Nanobody design review for UPF0102 protein HKBW3S34_00748

The target was UPF0102 protein HKBW3S34_00748 from Candidatus Hakubella thermalkaliphila, and the binder was a 125-residue nanobody.

Target sequence: MDMALSKGARGELLARQFLAQNGYTIIHTNYRCKIGEIDIIALRGETLSFVEVRSRYSSTVCHPLESVDWIKQWKIKRIAELFLSRNGKYGHLKVRFDIVTILQEGQRRTLQHIPDAFR

Starting nanobody: DVQLVESGGGLVQPGGSLRLSCAASGRTSSIATMGWFRQAPGKAREFVVAINRGGLTFDAVSLEGRFTISRDNAKNTVYLQINSLRPEDTAVYYCASATGGFNIITDDESVYDYWGQGTLVTVSS

Here is the predicted structure of the unmutated complex.
Amino acid sequence: MDMALSKGARGELLARQFLAQNGYTIIHTNYRCKIGEIDIIALRGETLSFVEVRSRYSSTVCHPLESVDWIKQWKIKRIAELFLSRNGKYGHLKVRFDIVTILQEGQRRTLQHIPDAFR
Amino acid sequence: DVQLVESGGGLVQPGGSLRLSCAASGRTSSIATMGWFRQAPGKAREFVVAINRGGLTFDAVSLEGRFTISRDNAKNTVYLQINSLRPEDTAVYYCASATGGFNIITDDESVYDYWGQGTLVTVSS
């Protein structure tokens, strides 16, 4: 009724928890600028990952796995460039663009982490 | 073709810790994911934690990080470290394994093909 997380926000929370459980330090969530937004920026080792989260639910079955919205890929790369220009301390890191997919079917969850999903 | 043997269960007091082991044998090179499930008396079996071949882990969030999985590849063994034990953690703990994708992990028990016999953990009140 009032204070429940949206399905998208719940998926992003699960993705963040999943990455943290796997040794990523979460640098930002929902990093926004005029160009758009990156869902998660995370660091592990010498790699800085800009992560797009895709959530699907069994009641919402017609969402294809994306072939990509190449426009969104392009925007994410531009946002990442802006982030790096404003945060020079990360400039030496390898940059990677990842997708985390979460399929929820009732209480069952299947997660997929696709590192280096696009360039 | 894969055999899984759990060990390490027993009686512990609330607030204690316990380490379970699951040794895999047979065609262990086909294992992509290993996980722990538990079944309390009178309840459905529930997911606890898993680790896949790529080293990614996935925990049941409701268990508040008290359950940690680790892997010893040389021994083909996974471990479950259980901390801050509570009476509601009393259950038979099952090790399970699945073939599958390198970068996928799931709490869906129907994906797990091989199961151990289970080891009982009792937390006294």
């Amino acid at each position: 009724m009032d204070m429940a997380l949206s399905k998208g926000a719940r998926g992003e929370l699960l993705a963040r928890q999943f990455l943290a459980q796997n040794g990523y330090t979460i640098i930002h969530t929902n990093y926004r600028c005029k160009i758009g937004e990156i869902d998660i920026i995370a660091l592990r080792g010498e790699t800085l990952s800009f992560v797009e989260v895709r959530s699907r639910y069994s009641s919402t079955v017609c969402h294809p796995l994306e072939s990509v919205d190449w426009i969104k890929q392009w925007k994410i790369k531009r946002i990442a460039e802006l982030f790096l220009s404003r945060n020079g301390k990360y400039g030496h890191l390898k940059v990677r663009f990842d997708i985390v997919t979460i399929l929820q079917e009732g209480q069952r969850r299947t997660l997929q982490h696709i590192p280096d999903a696009f360039r | 073709d894969v055999q899984l043997v759990e060990s390490g269960g027993g009686l512990v007091q609330p607030g204690g810790s316990l380490r379970l082991s699951c040794a895999a044998s047979g065609r262990t090179s086909s294992i992509a994911t290993m996980g722990w499930f538990r079944q309390a008396p009178g309840k459905a079996r529930e997911f606890v934690v898993a680790i896949n071949r790529g080293g990614l882990t996935f925990d049941a969030v409701s268990l508040e990080g008290r359950f940690t999985i680790s892997r010893d590849n040389a021994k083909n063994t996974v471990y479950l470290q259980i901390n801050s034990l509570r009476p509601e953690d009393t259950a038979v703990y099952y090790c399970a394994s699945a073939t599958g994708g390198f970068n996928i992990i799931t709490d869906d028990e129907s994906v797990y093909d091989y199961w151990g016999q289970g080891t009982l953990v009792t937390v006294s009140s």

The site on the target combined helical residues Phe18, Gln21 and Asn22 with a strand running from Arg108 to His113. The nanobody faced it with CDR2 and CDR3. Numbering is sequential along each chain, not by an antibody scheme, and residues belong to the binder unless assigned to the target. Every structure and every effect on binding described here was computed rather than measured.

Trial 1 made the changes p.Leu56Phe and p.Thr106Ser. Leu56 in CDR2 lay against target Phe18 and Asn22, while Thr106 in CDR3 hydrogen-bonded to target Thr110 and the backbone of target Arg109. The pair produced weaker predicted binding, so the starting nanobody remained the working design. No reliable pose emerged to show which change was responsible.

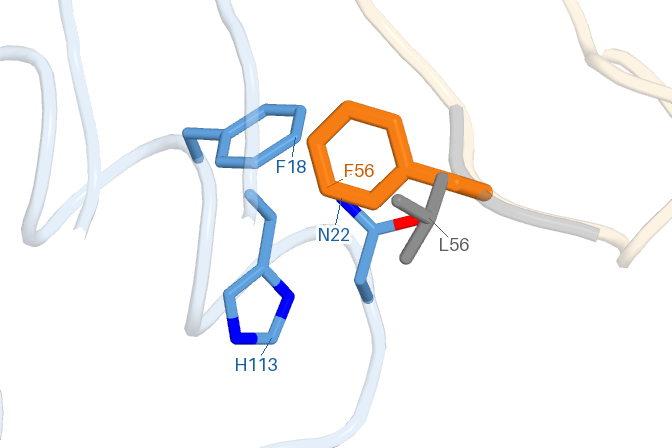
The p.Leu56Phe change, laid onto the earlier pose, with the old side chain gray, the new one orange and target Phe18, Asn22 and His113 blue. In every panel, a dashed line is a polar contact in that particular model; the text counts only contacts that most of the models share.

Trial 2 combined p.Gly55Lys and p.Phe58Leu in CDR2. Gly55 grazed target Asn22, and Phe58 rested on target Phe18, Arg109 and Leu111. The computed result was a gain over the working design, and both changes were kept. Lys55 remained peripheral, Leu58 held target Arg109 and Leu111, and Asp59 gained a backbone hydrogen bond to target Arg109. The smaller leucine may have let the loop settle better, though neither change was isolated.

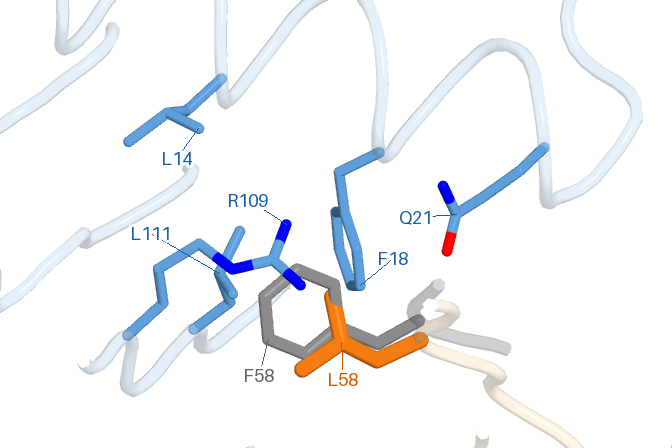
The p.Phe58Leu change beside target Phe18, Arg109 and Leu111.

Trial 3 paired p.Leu58Phe with p.Ile105Leu. Leu58 touched target Arg109 and Leu111; Ile105 in CDR3 sat against target Phe18 and shared a backbone hydrogen bond with target Leu111. With these in place, the target was predicted to be engaged far worse, and the pose was uncertain. Phe58 had supported a pose before, so the altered branching at 105 may have contributed.

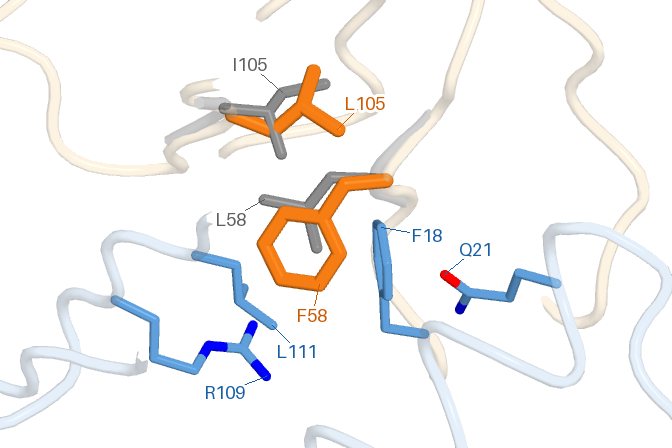
The p.Ile105Leu and p.Leu58Phe changes with target Phe18, Gln21, Arg109 and Leu111.

Trial 4 introduced p.Leu56Gly and p.Asp107Ala. Leu56 covered target Phe18 and Asn22, while Asp107 in CDR3 formed a salt bridge and hydrogen bonds with target Arg109. They produced far weaker predicted binding and no dependable pose. Removing a hydrophobic contact and a charge pair together probably undermined both loops.

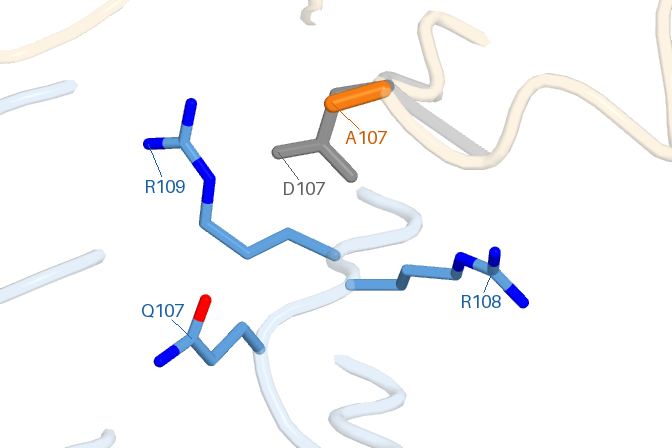
The p.Asp107Ala change, laid onto the earlier pose, with target Gln107, Arg108 and Arg109.

Trial 5 tested p.Leu58Ile and p.Ile104Leu. Leu58 met target Arg109 and Leu111, and Ile104 in CDR3 leaned on target Gln112. The computed result was a large loss relative to the working design. The variant could not be placed reliably, but since both changes preserved size and hydrophobicity, side-chain shape was the likely issue.

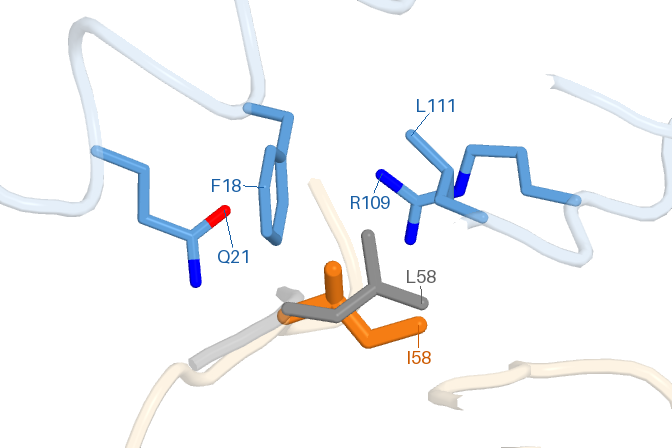
The p.Leu58Ile change among target Phe18, Gln21, Arg109 and Leu111.

Trial 6 combined p.Phe102Arg with p.Ile104Leu. Phe102 in CDR3 had no lasting target contact, and Ile104 touched target Gln112. With these in place, the target was predicted to be engaged better, and both were kept. Arg102 made no stable contact either, and Leu104 only brushed target Thr110, Leu111 and Gln112. Asn103 traded a backbone hydrogen bond with target His113 for packing against it. These contacts did not clearly explain the gain, but the tolerance of Leu104 pointed toward Ile58 as the problem in trial 5.

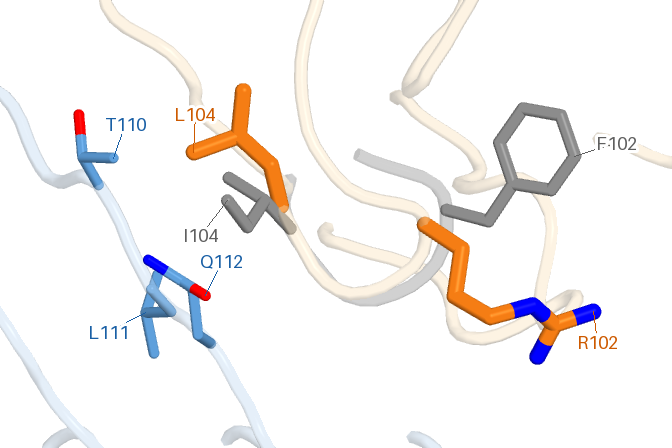
The p.Ile104Leu and p.Phe102Arg changes with target Thr110, Leu111 and Gln112.

Trial 7 made p.Asn52Asp, at a CDR2 position without persistent target contact. It produced weaker predicted binding. Asp52 also stayed off the target, while Asn103 lost its packing on target His113. The added negative charge may have affected the loops indirectly.

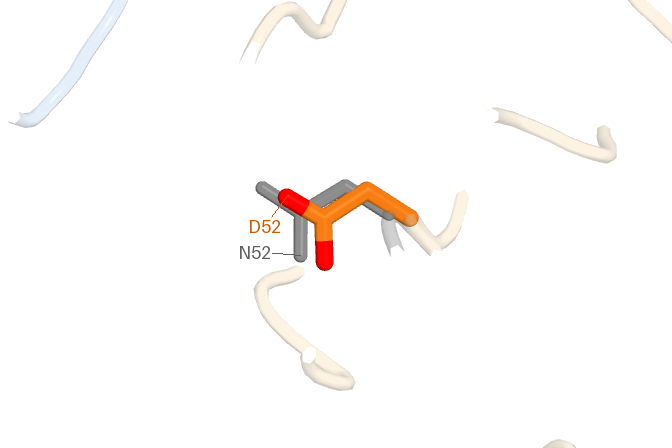
The p.Asn52Asp change, with no target residue near enough to draw.

Trial 8 tested p.Asp107Ser. Asp107 lay against target Arg108 and Arg109, forming a salt bridge with the latter. The computed result was a loss relative to the working design. Ser107 preserved the hydrogen bonds to the target backbone but lost the packing and salt bridge, and Asp59 stopped packing on target Gln21. A short neutral side chain apparently suited this positive patch less well.

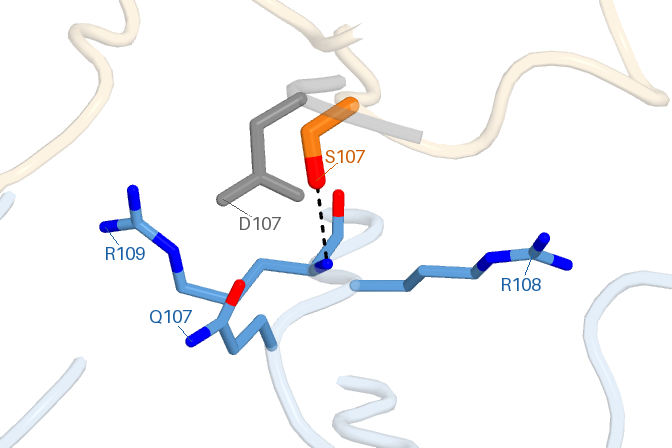
The p.Asp107Ser change beside target Gln107, Arg108 and Arg109.

Trial 9 joined p.Leu56Phe to p.Asp107Ser. Leu56 now touched target Phe18, Asn22 and His113, and Asp107 met both target arginines. With these in place, the target was predicted to be engaged far worse. The pose shifted, putting Phe56 against target Gln17, Phe18, Gln21 and Leu111. The salt bridge disappeared, and Thr57, Leu58 and Asp59 lost contacts, although Asn103 and Leu104 gained some. The bulkier ring may have displaced CDR2 once CDR3 was less firmly held.

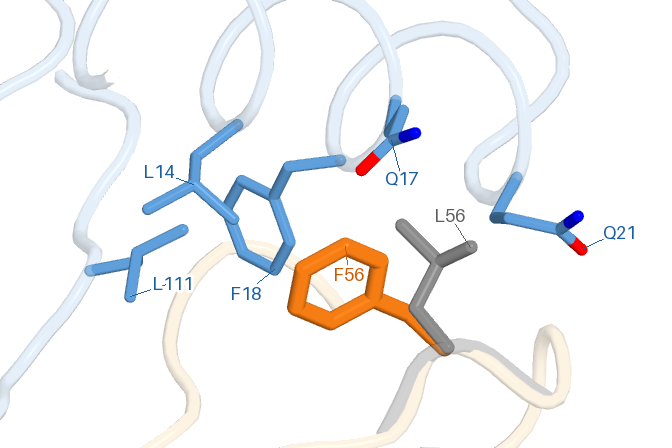
The p.Leu56Phe change, with the old binder laid onto the new pose, near target Gln17, Phe18, Gln21 and Leu111.

Trial 10 made p.Leu58Gly, where leucine rested on target Arg109 and Leu111. It produced far weaker predicted binding and no trustworthy pose. Glycine presumably left that surface uncovered and made the loop more flexible.

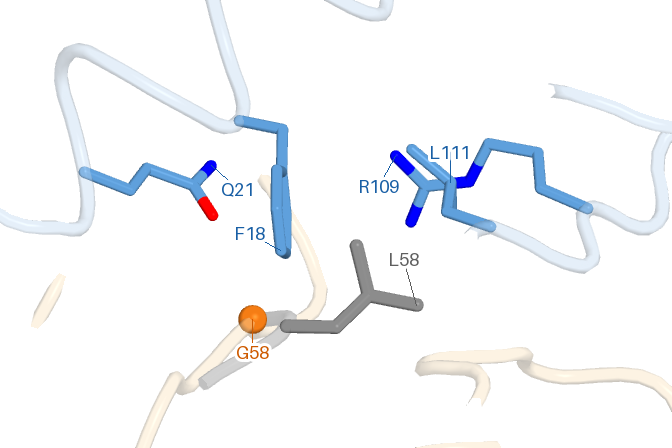
The p.Leu58Gly change, laid onto the earlier pose, with target Phe18, Gln21, Arg109 and Leu111.

Trial 11 tested p.Leu56Phe alone, replacing the leucine against target Phe18, Asn22 and His113. The computed result was a loss relative to the working design. Phe56 kept those partners and reached target Tyr24, and Asn103 gained a hydrogen bond to the backbone of target His113. The added contacts did not explain the loss; the rigid ring may simply have fitted less well.

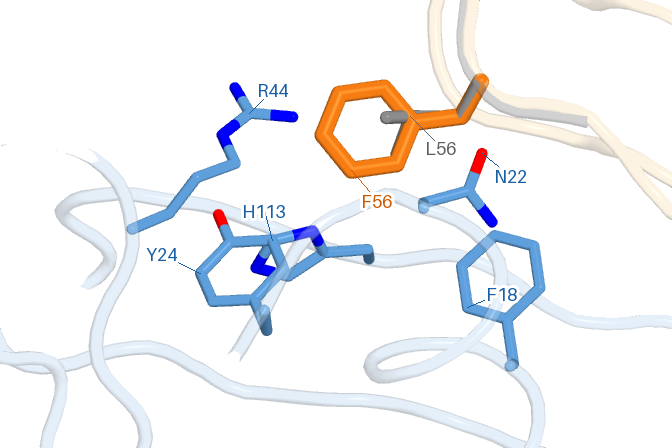
The p.Leu56Phe change with target Phe18, Asn22, Tyr24, Arg44 and His113.

Trial 12 paired p.Leu104Tyr with p.Ile105Ala. Leu104 skimmed the target strand, whereas Ile105 pressed against target Phe18 and Leu111. With these in place, the target was predicted to be engaged far worse, and the pose was unresolved. Lost hydrophobic bulk at 105 was a plausible cause, but crowding by tyrosine could not be excluded.

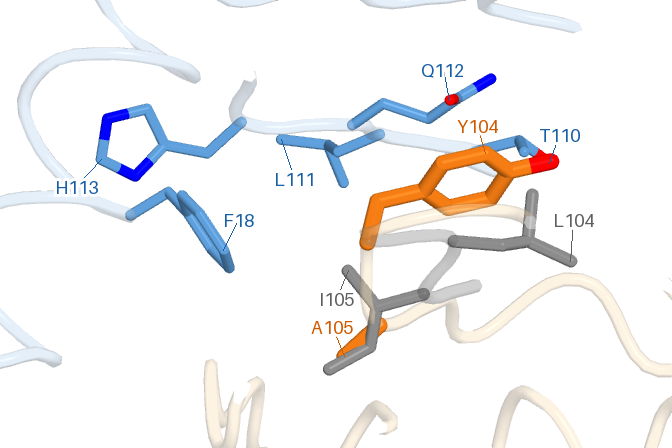
The p.Ile105Ala and p.Leu104Tyr changes, laid onto the earlier pose, with target Phe18 and Thr110 through His113.

Trial 13 made p.Asp108Asn in CDR3. Asp108 lay against target Arg108, close to the like charge of target Glu105. The change produced tighter predicted binding and entered the working design. Asn108 stayed against the arginine and hydrogen-bonded to the glutamate. Replacing a carboxylate with a similarly sized amide probably turned repulsion into a favorable contact.

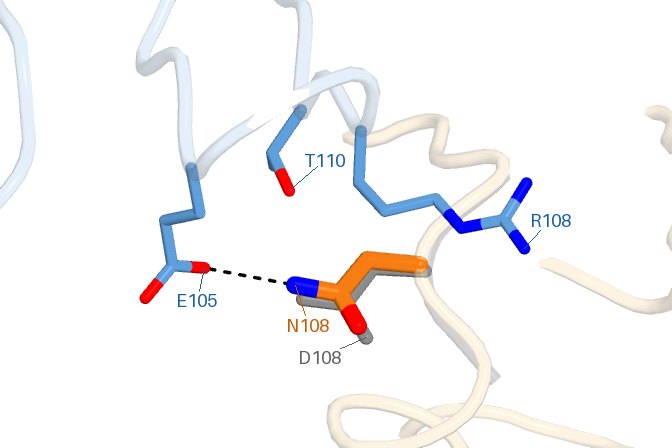
The p.Asp108Asn change beside target Glu105, Arg108 and Thr110.

Trial 14 combined p.Lys55Gly and p.Asp107Ser. Lys55 lightly touched target Asn22, and Asp107 held the salt bridge to target Arg109. The computed result was a large loss relative to the working design. Gly55 had no lasting contact, and Ser107 retained only the hydrogen bonds to the target backbone. The missing charge pair was a likely cause, with the share of position 55 unknown.

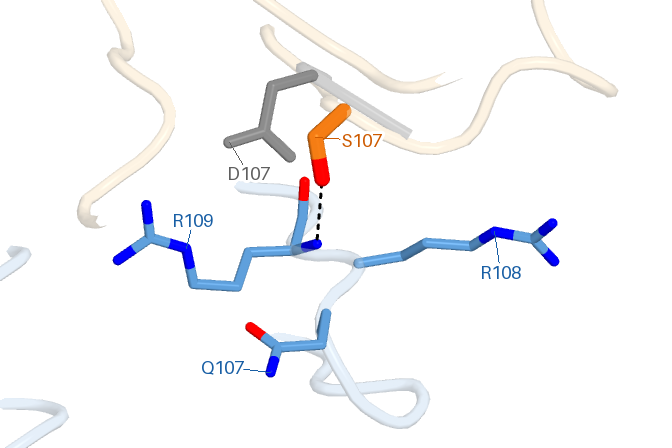
The p.Asp107Ser change with target Gln107, Arg108 and Arg109.

Trial 15 introduced p.Leu58Pro and p.Ile105Arg. Both old residues touched target Leu111, with Leu58 also on target Arg109 and Ile105 on target Phe18. With these in place, the target was predicted to be engaged far worse, and no convincing pose was found. Proline could have distorted CDR2, and arginine would be expected to suit a hydrophobic patch poorly.

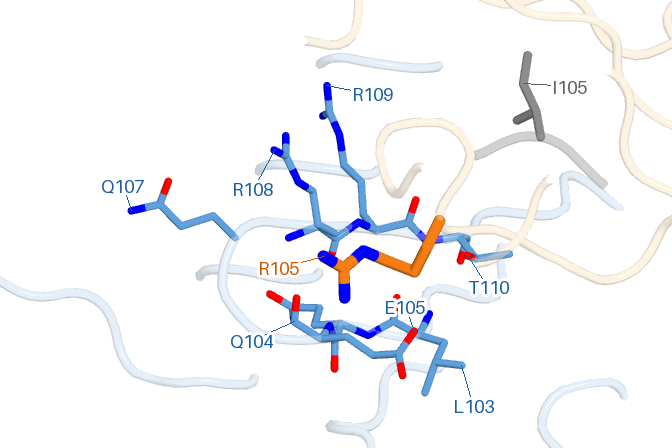
The p.Ile105Arg change, laid onto the earlier pose, with target residues including Glu105, Arg108, Arg109 and Thr110.

Trial 16 made p.Ile105Val, where isoleucine spanned target Phe18 and Leu111. It produced weaker predicted binding. Val105 still touched target Phe18 and kept the backbone hydrogen bond with target Leu111, but no longer packed against that leucine. Elsewhere, Thr57 and Asn103 lost contacts, while Asp59 gained a backbone hydrogen bond. Valine, one carbon smaller, seemed too short to span the patch.

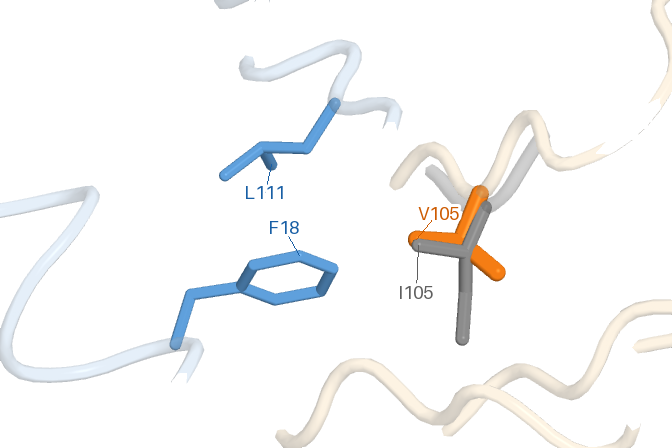
The p.Ile105Val change with target Phe18 and Leu111.

Trial 17 paired p.Asn52Asp with p.Asp107Ser. Asn52 had no stable target partner, while Asp107 engaged target Arg108 and Arg109. The computed result was a large loss relative to the working design. Asp52 found no partner, and Ser107 lacked the salt bridge and packing. New contacts from Asn103 to target His113 and from Leu104 to target Gln112 apparently could not compensate.

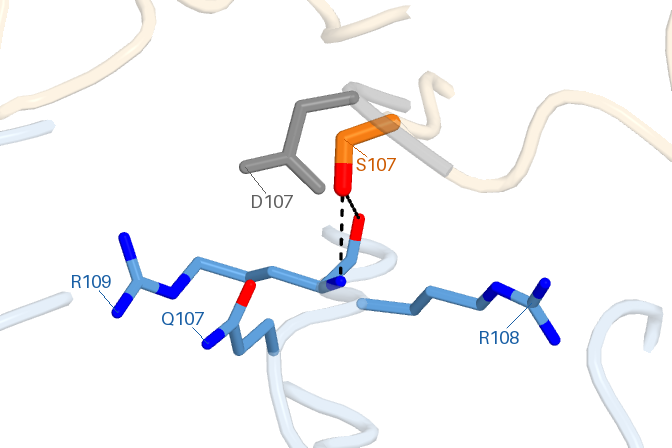
The p.Asp107Ser change near target Gln107, Arg108 and Arg109.

Trial 18 tested p.Asp107Ser alone, now beside Asn108, again replacing the partner of target Arg108 and Arg109. With it in place, the target was predicted to be engaged far worse. Ser107 kept only its hydrogen bonds to the target backbone, and Thr57 lost a hydrogen bond to target Gln21. The penalty exceeded that in trial 8, perhaps because no acidic residue now remained at 107 or 108 to face the arginines.

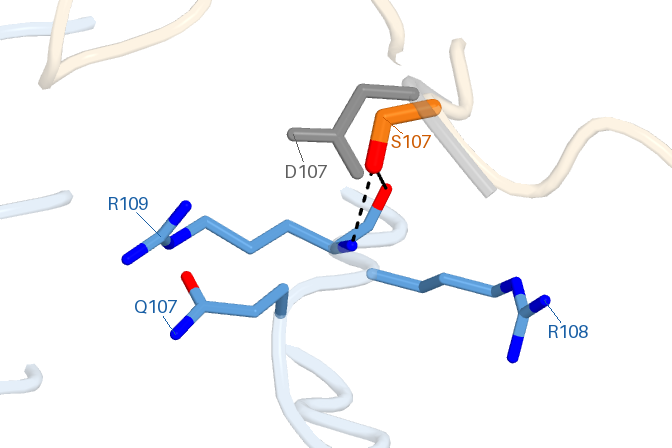
The p.Asp107Ser change alongside target Gln107, Arg108 and Arg109.

The best design overall came from trial 13 and carried p.Gly55Lys, p.Phe58Leu, p.Phe102Arg, p.Ile104Leu and p.Asp108Asn. It was predicted to bind far better than the starting nanobody, with a confidently modelled interface.

Final nanobody: DVQLVESGGGLVQPGGSLRLSCAASGRTSSIATMGWFRQAPGKAREFVVAINRGKLTLDAVSLEGRFTISRDNAKNTVYLQINSLRPEDTAVYYCASATGGRNLITDNESVYDYWGQGTLVTVSS

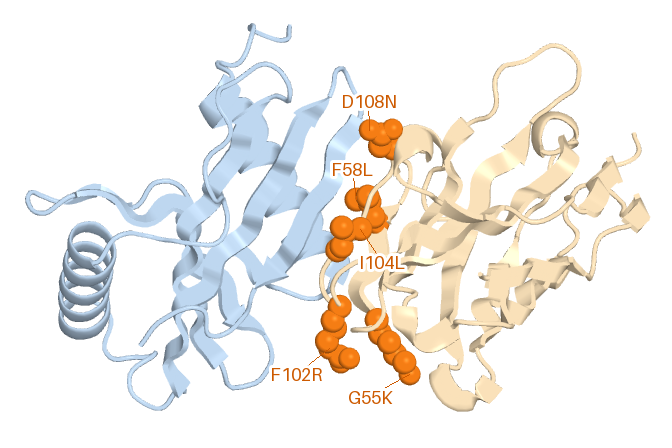
The final complex, with the target pale blue, the binder pale orange and side chains that differ from the start as orange spheres.

The predictions favored aliphatic side chains of particular shapes around target Phe18 and Leu111: leucine at 56 and 58, and isoleucine at 105. Beside them, Thr57 hydrogen-bonded to the target helix, and Ile105, Thr106 and Asp107 to the target strand. They also favored aspartate at 107 to pair with target Arg109, but a neutral amide at 108 beside target Glu105. Lys55, Arg102 and Leu104 arrived in paired changes, so their individual value remained unsettled. Single changes argued against phenylalanine at 56, glycine at 58, valine at 105, serine at 107 and aspartate at 52. The other replacements at 58 and 105 fared badly in pairs, which suggested caution with even conservative swaps there.